Minibinder design against a Streptomyces MerR family regulator

The target was a MerR family transcriptional regulator from Streptomyces.

Target sequence: MDSDTLYSIGELSRRTGLTVKTIRFYSDKGIVPPADRSPAGYRLYGLDALARLELARTLRDLGLDLATVRKVLDREASIPEVTEAHATALDVRIRTLRLRRAVLRAVARHAPTTMEMDLLRQLATLSRAEQRRLVSDFIDGVFEDHDINPEFVALMRSAVPELPDDPTPEQVEAWVELVGLCQNADFRDTLRRMAEDQAVEPSPQDIGALHSTLNRVMGERIDEAVSAGLLPASAKGEALSDSLGNLYAHAFERAGESDLRRWLLARLRTTTDPHAERYWQLLATINGWPASPALAPVHSWFTTAFATGDVAITKG

Starting binder: MSESELRYRSFLYARDGFTLIQIYRKTGNVEYVRRQARIYRDQARAEGNDEIVEAFDHLLDLLS

Computed backbone of the complex, before any changes:
Amino acid sequence: MDSDTLYSIGELSRRTGLTVKTIRFYSDKGIVPPADRSPAGYRLYGLDALARLELARTLRDLGLDLATVRKVLDREASIPEVTEAHATALDVRIRTLRLRRAVLRAVARHAPTTMEMDLLRQLATLSRAEQRRLVSDFIDGVFEDHDINPEFVALMRSAVPELPDDPTPEQVEAWVELVGLCQNADFRDTLRRMAEDQAVEPSPQDIGALHSTLNRVMGERIDEAVSAGLLPASAKGEALSDSLGNLYAHAFERAGESDLRRWLLARLRTTTDPHAERYWQLLATINGWPASPALAPVHSWFTTAFATGDVAITKG
Amino acid sequence: MSESELRYRSFLYARDGFTLIQIYRKTGNVEYVRRQARIYRDQARAEGNDEIVEAFDHLLDLLS
Repeated sequence: MDSDTLYSIGELSRRTGLTVKTIRFYSDKGIVPPADRSPAGYRLYGLDALARLELARTLRDLGLDLATVRKVLDREASIPEVTEAHATALDVRIRTLRLRRAVLRAVARHAPTTMEMDLLRQLATLSRAEQRRLVSDFIDGVFEDHDINPEFVALMRSAVPELPDDPTPEQVEAWVELVGLCQNADFRDTLRRMAEDQAVEPSPQDIGALHSTLNRVMGERIDEAVSAGLLPASAKGEALSDSLGNLYAHAFERAGESDLRRWLLARLRTTTDPHAERYWQLLATINGWPASPALAPVHSWFTTAFATGDVAITKG
Repeated sequence: MSESELRYRSFLYARDGFTLIQIYRKTGNVEYVRRQARIYRDQARAEGNDEIVEAFDHLLDLLS
């Protein structure tokens, strides 16, 4: 019925709100071709021109290029496919801009060193895959002889740092510190030494046997607490930690070796490496995970028990 | 389990496993470490985390 109605450019302009110049441009580009010409030679458009102009305007306002808009209008591409592809491209750009904003805010918070500025520049220019590869390549470099340390490599690789799409300045700072820690020669030497070092039992015969027995009993008690769901920071967990510390203090007091007790406590306190603890804290910050009050139940129980035992020993 | 949940669980296993290996190397408490490694491995296996399972299997072989 209305398929025979023809519109002038002026009428299209009034109905769409587009300028005559814009409609002529789309007509010249074949996006909205005229259906006919008047006897005076003016361009005339069918009813479909209104729908084509409205769709073209909408897609152009959303940022699609003219070639893509023409394909959609000519039914050579589907609207769902092209709009989803464009939305995906916008997601990448939004993530890039959010990361740059977070980097700028991190710089504004603390003036970076030359090394930190270089890491921030790398972060701001790297894709997500490149960011992951930077850290994984670094881990691989620390453990060059993988056959020697495969369990360490596997564990370190399983905990991948990955910034969220809208990172905070604190997360950017944590990422810089993590990568900086991985480049630190002392940290790398520590990780290699931990992988290659063999635990050496204490030299005196009686103390060595006592040490092995106490470690076995301590492990069994911690295993029971973990199985029961006890936390080290709970009232019952603190009581268990006190009991374990007292067991150690009593056993070594009976051996009569105060220097050996001090040596043992110092050795057991080195079960945590400050760089390794910092590495895990930074990973949690980067990934947006909660700050854990304990690195692991095993670690927390040993640390708490030795701190409690040390206090009891020094009181005596 | 979602990919995000798997990543979080892998982080906990990696942190705890790293600490467990340090405890073994500093104390010689092989029996406790072996028991805990089996627990972590079996949990990771139930969760379908093959990478973590392989890490703890290797640790258990070294302690055998």

All structures and effects on binding were computed rather than measured, with each outcome reflecting how a predicted interface scored.

Y32A, in the binder's second helix, scored far below the starting design, the initial baseline. Tyr32 had no steady target contact, yet the alanine mutant could not be placed with confidence. The contacts did not explain this; the ring may have supported the binder's own fold.

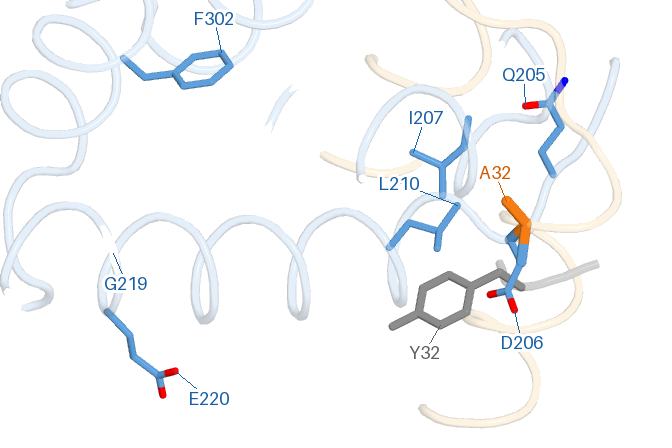
Y32A, with the old side chain gray, the new one orange and target residues, including Ile207, Leu210 and Phe302, blue. Only one of the repeated predictions is pictured each time, with dashes for its possible hydrogen bonds; the text goes by what most predictions agree on, which may be fewer bonds.

R15F, in the first helix, made the modelled interaction much weaker. Arg15 had rested against target Trp280, and phenylalanine left the binding mode uncertain. A rigid ring was apparently a poor substitute for a long, flexible, charged side chain, even beside a tryptophan.

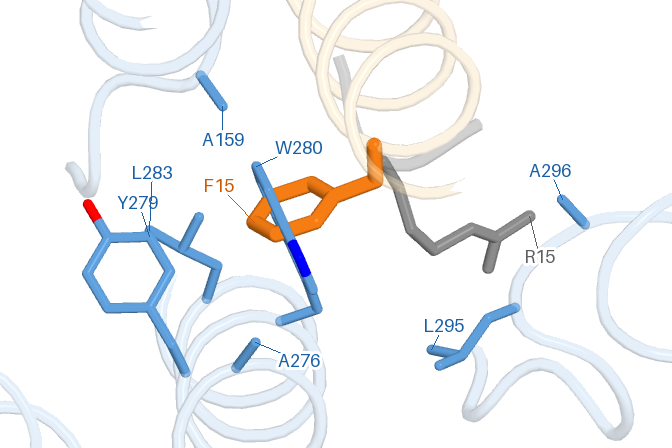
R15F laid onto the baseline pose, with target Tyr279, Trp280, Leu283 and Leu295.

R25E, further along that helix, was predicted to destabilize the complex severely. Arg25 had touched target Ala195 and hydrogen bonded to its backbone, while its own backbone bonded to that of target Ala199. The mutant had no reliable placement, perhaps because glutamate's side chain cannot donate a hydrogen bond to a backbone carbonyl.

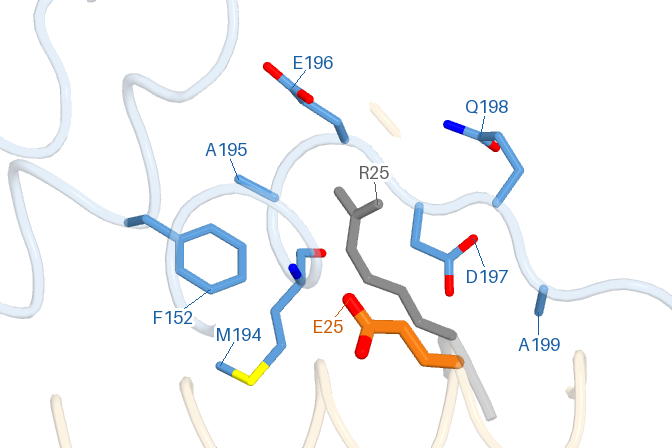
R25E superimposed on the baseline pose, near target Ala195, Glu196, Asp197 and Ala199.

With Q36E, in the second helix, the modelled interaction got weaker. Gln36 had no consistent partner on the target, and the mutant's position was unresolved. The added negative charge may have been unwelcome, but the contacts offered no explanation.

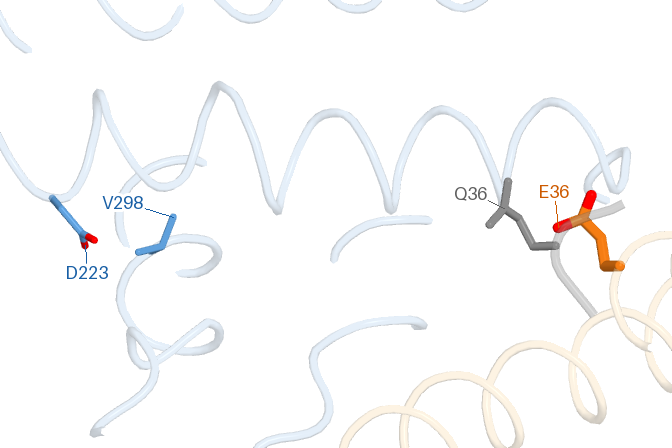
Q36E with target Asp223 and Val298.

E51S, in the third helix, scored about level with the baseline and was not kept. Neither glutamate nor serine engaged the target steadily, which suggested a tolerant position. A new contact between binder Leu59 and target Glu151 brought no evident benefit.

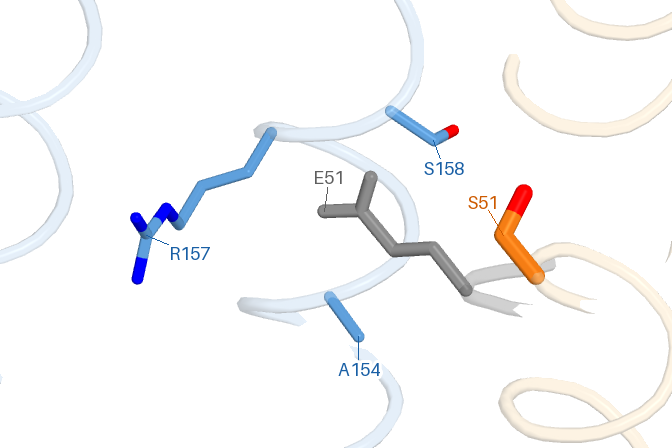
E51S with target Ala154, Arg157 and Ser158.

R15H scored far below the baseline, still the starting design. Where arginine had leaned on target Trp280, histidine gave no dependable arrangement. Since a polar ring fared as poorly as a nonpolar one, arginine's reach or charge probably mattered.

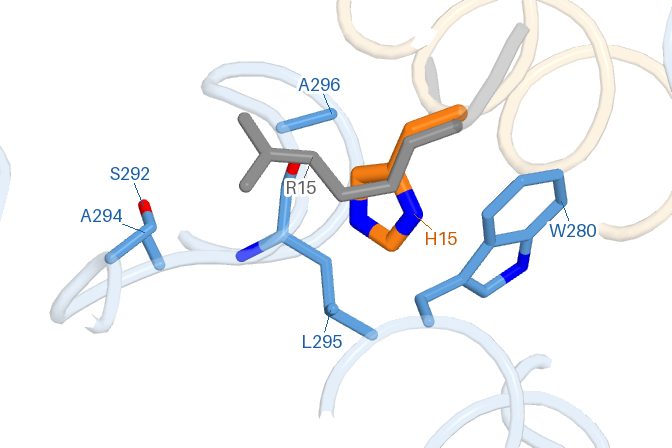
R15H laid onto the baseline pose, with target Trp280, Ser292 and Ala294.

F11Y, in the first helix, made the modelled interaction stronger and became the baseline. Phe11 had sat among target Ala159, Trp280, Leu283 and Trp289. Tyr11 kept the last three, exchanged Ala159 for Ala284 and hydrogen bonded to the Trp280 backbone, so its hydroxyl plausibly added a polar anchor while preserving the aromatic packing. The binder also shifted: its Leu12 and Tyr13 met target Leu295, its Leu20 met target His299, and its His58 left target Pro150.

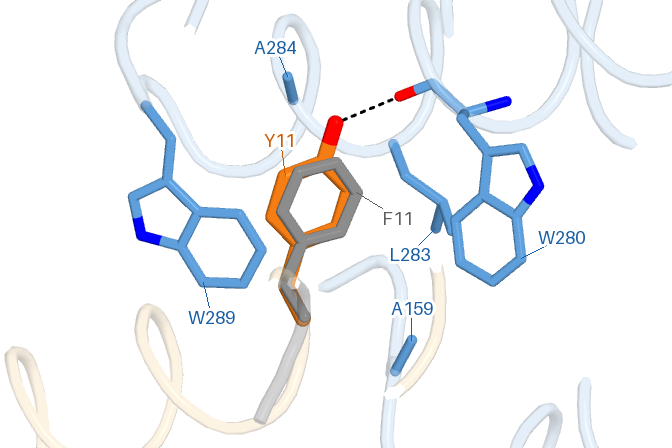
F11Y among target Ala159, Trp280, Leu283, Ala284 and Trp289.

L12V, at the neighbouring position, scored below this new baseline. Leu12 had touched target Leu295, which the shorter valine apparently could not reach. Binder Tyr13 also lost Leu295, and binder Tyr40 lost a hydrogen bond to target His299, although binder Thr19 and Ile23 picked up Leu295 and His299, respectively.

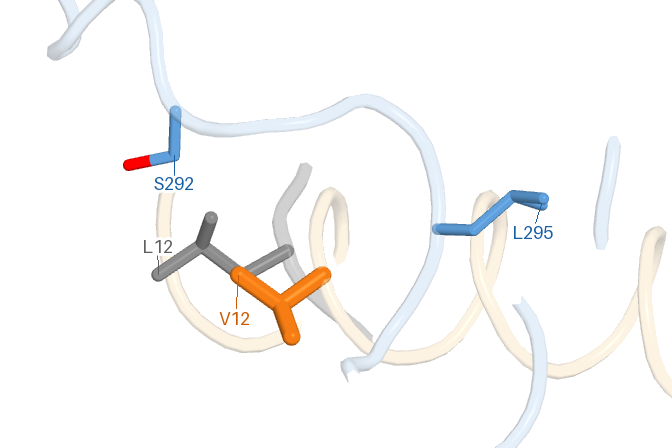
L12V with target Ser292 and Leu295.

L12F was predicted to destabilize the complex greatly. Leucine's contact with target Leu295 gave way to a complex with no trustworthy geometry. Together with the valine result, this suggested that size and shape mattered here, beyond hydrophobicity alone.

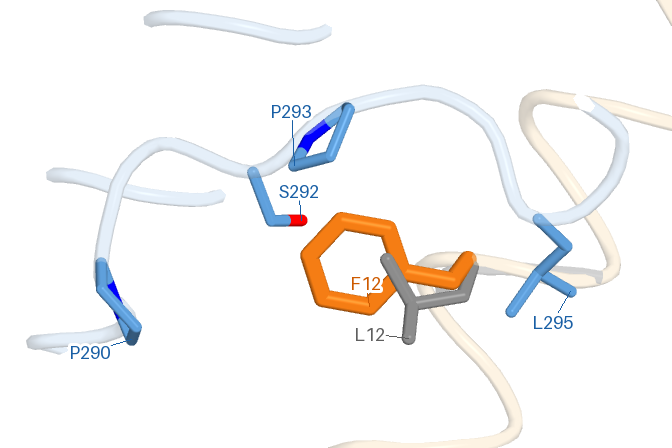
L12F superimposed on the baseline pose, with target Pro290, Ser292, Pro293 and Leu295.

Q22T, in the first helix, left the modelled interaction essentially unchanged and was not carried forward. Threonine lay against target Met194, as glutamine had. Other differences may have cancelled out: binder Arg25 gained a hydrogen bond to the Met194 backbone and binder His58 regained target Pro150, while binder Lys26 lost target Arg267 and Thr270.

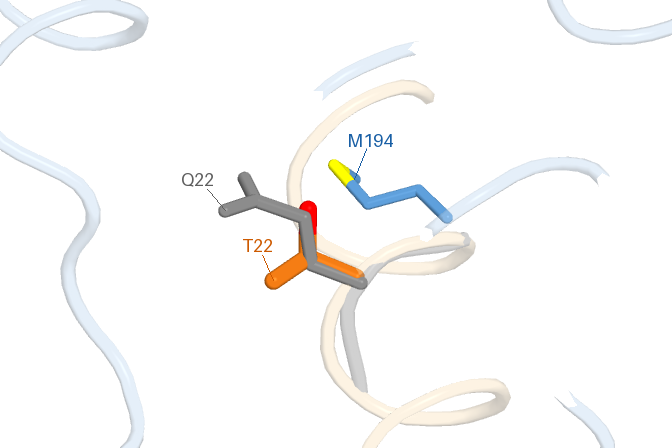
Q22T beside target Met194, with the old binder laid onto the new pose.

D16R, midway along the first helix, weakened the modelled interaction sharply. Asp16 had contacted target Ala294 and His299 and hydrogen bonded to the backbone of target Leu295; arginine held no steady contact. The binder moved, losing the contacts of its Leu12, Tyr13 and Leu20, although its Arg7 gained a bond to the backbone of target Val160. A short hydrogen bond acceptor probably suited this target loop better than a long cation.

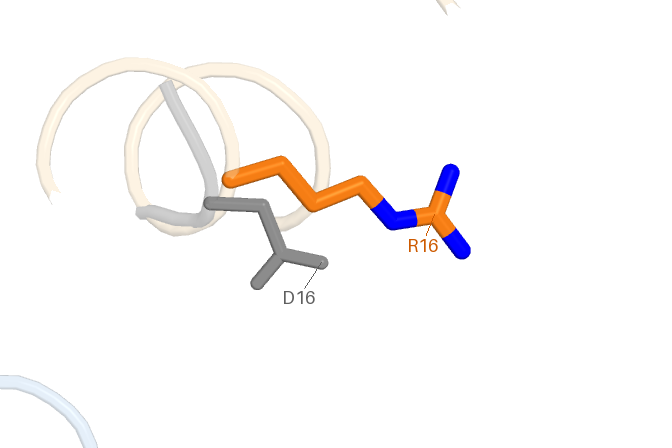
D16R, with the old binder laid onto the new pose and no target residue near enough to draw.

R7I, early in the first helix, scored far below the baseline. Arg7 had formed a salt bridge with target Glu162, hydrogen bonded to target Asn287 and lain against target Trp289. Isoleucine could supply neither polar interaction, a likely reason that the mutant lacked a convincing placement.

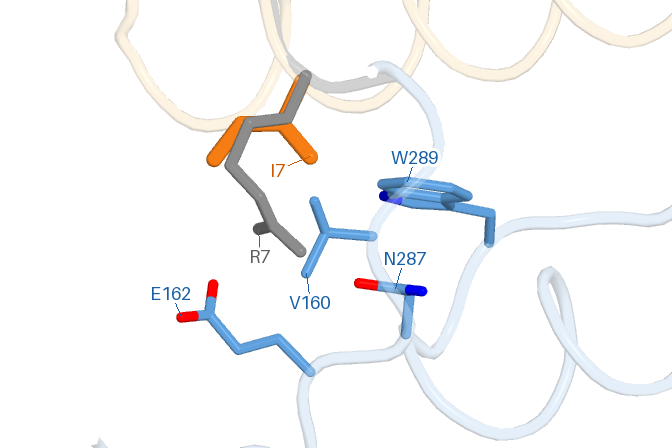
R7I laid onto the baseline pose, with target Val160, Glu162, Asn287 and Trp289.

For Y8R, one residue along, the prediction was a much less stable complex. Tyr8 had packed against target Trp289 and Pro290 and hydrogen bonded to target Ser292. With arginine the docking was uncertain, possibly because the tryptophan and proline favored a broad aromatic face.

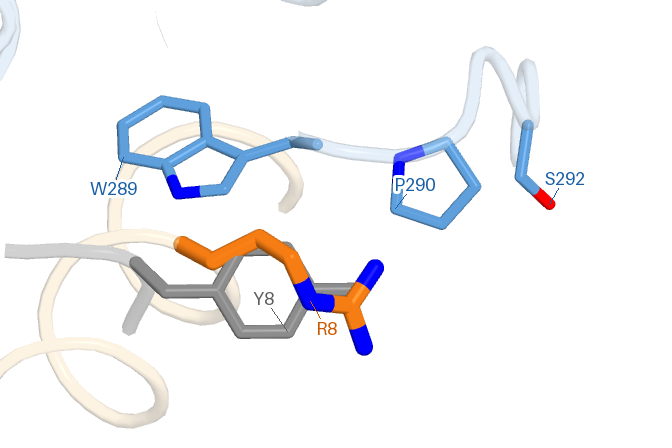
Y8R with target Trp289, Pro290 and Ser292.

The first-helix change I21R made the modelled interaction far weaker. Ile21 had made a hydrophobic contact with target Phe152, and no clear binding mode emerged with arginine. Putting a charge against that nonpolar surface was probably costly.

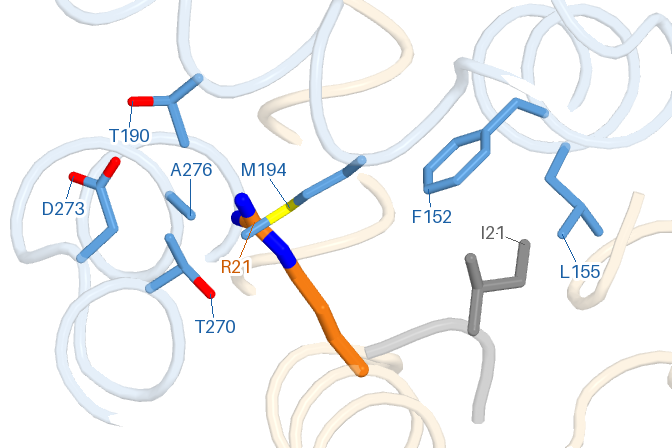
I21R superimposed on the baseline pose, near target Phe152, Leu155 and Met194.

L12N scored far below the baseline. Asparagine lost leucine's contact with target Leu295 and found no steady replacement. As the binder shifted, its Tyr13, Phe18 and Leu20 parted from target Leu295, Met194 and His299, respectively, while its Arg25 reached target Ala195. Leucine's combination of shape and hydrophobicity seemed to suit this pose better than any substitute tried.

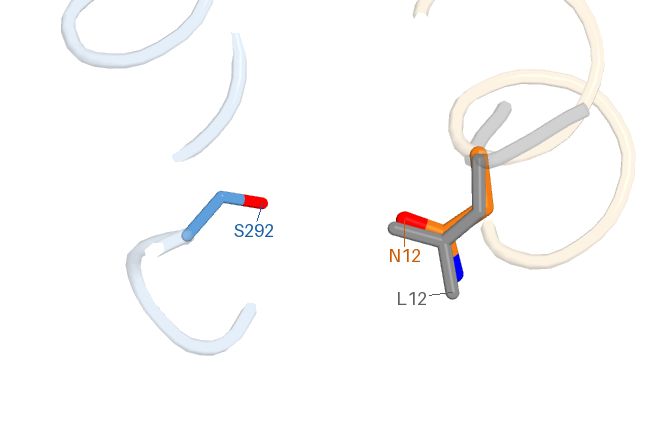
L12N near target Ser292, with the old binder laid onto the new pose.

R35M, in the second helix, was predicted to stabilize the complex and joined F11Y in the baseline. Arg35 had formed a salt bridge with target Asp223, whereas methionine packed against target Ile222. Binder Tyr24 gained target Val200, and target Glu201 formed a backbone hydrogen bond with binder Arg25 and a salt bridge with binder Lys26. Lys26 lost its bond to target Thr270, and binder Leu20 and Tyr40 left target His299. The benefit could have come from the nonpolar contact or from these wider adjustments.

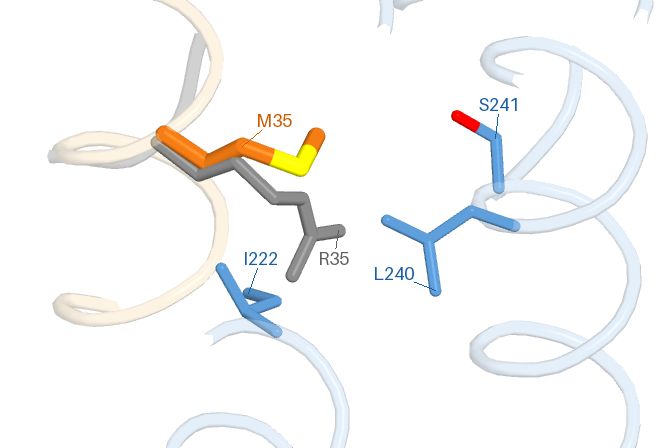
R35M with target Ile222, Leu240 and Ser241, the old binder laid onto the new pose.

S10H, in the first helix, scored above that baseline and was kept. Ser10 had only grazed target Ser158; histidine packed against it and target Leu155 and hydrogen bonded to Ser158, plausibly filling a gap with a polar ring. The binder repositioned, its Arg15 gaining target Ser292 and Ala294 and its Phe18 gaining target Phe143. Binder Leu12 and Tyr13 lost target Leu295, and binder Gln22 lost target Thr271.

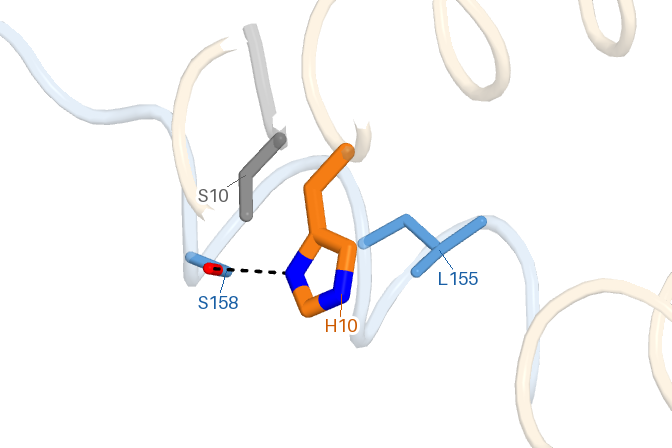
S10H with target Leu155 and Ser158.

The best design combined S10H, F11Y and R35M. It scored far above the start, and its interface was predicted with confidence.

Final binder: MSESELRYRHYLYARDGFTLIQIYRKTGNVEYVRMQARIYRDQARAEGNDEIVEAFDHLLDLLS

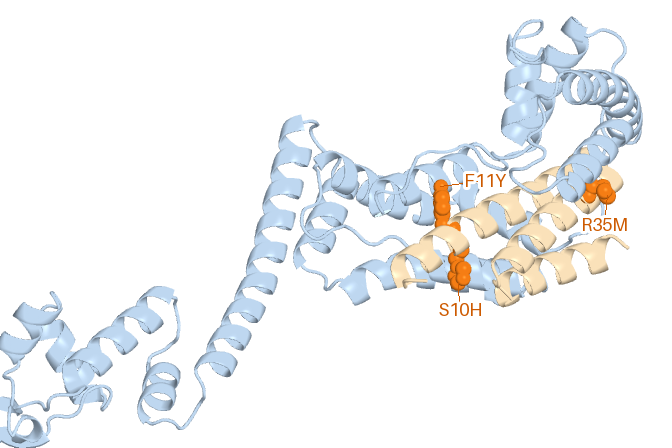
The final complex, with the target pale blue, the binder pale orange and side chains that differ from the start as orange spheres.

The predictions favored an interface carried by the binder's first helix. They preferred arginine at position 7 for target Glu162 and Asn287, tyrosine at 8 for target Trp289 and Pro290, and histidine at 10 for target Leu155 and Ser158. Position 11 did best with an aromatic ring that could also bond to the backbone of target Trp280. A long hydrogen bond donor, Arg15, and a short acceptor, Asp16, held the target loop from Ser292 to Leu295. Nonpolar Phe18 and Ile21 covered the target patch around Phe152 and Met194, with binder Arg25 alongside. The third helix added contacts around target Glu151 and Phe152, though these, like Phe18, went untested.

The predictions also favored keeping binder Leu12 and Tyr32 and placing methionine at 35, although neither Leu12 nor Met35 was among the final contacts. Serine at 51 and threonine at 22 were tolerated. The changes to avoid, by these predictions, were rings at binder position 15, charge reversals at 16 or 25, arginine at 8 or 21, isoleucine at 7 and glutamate at 36.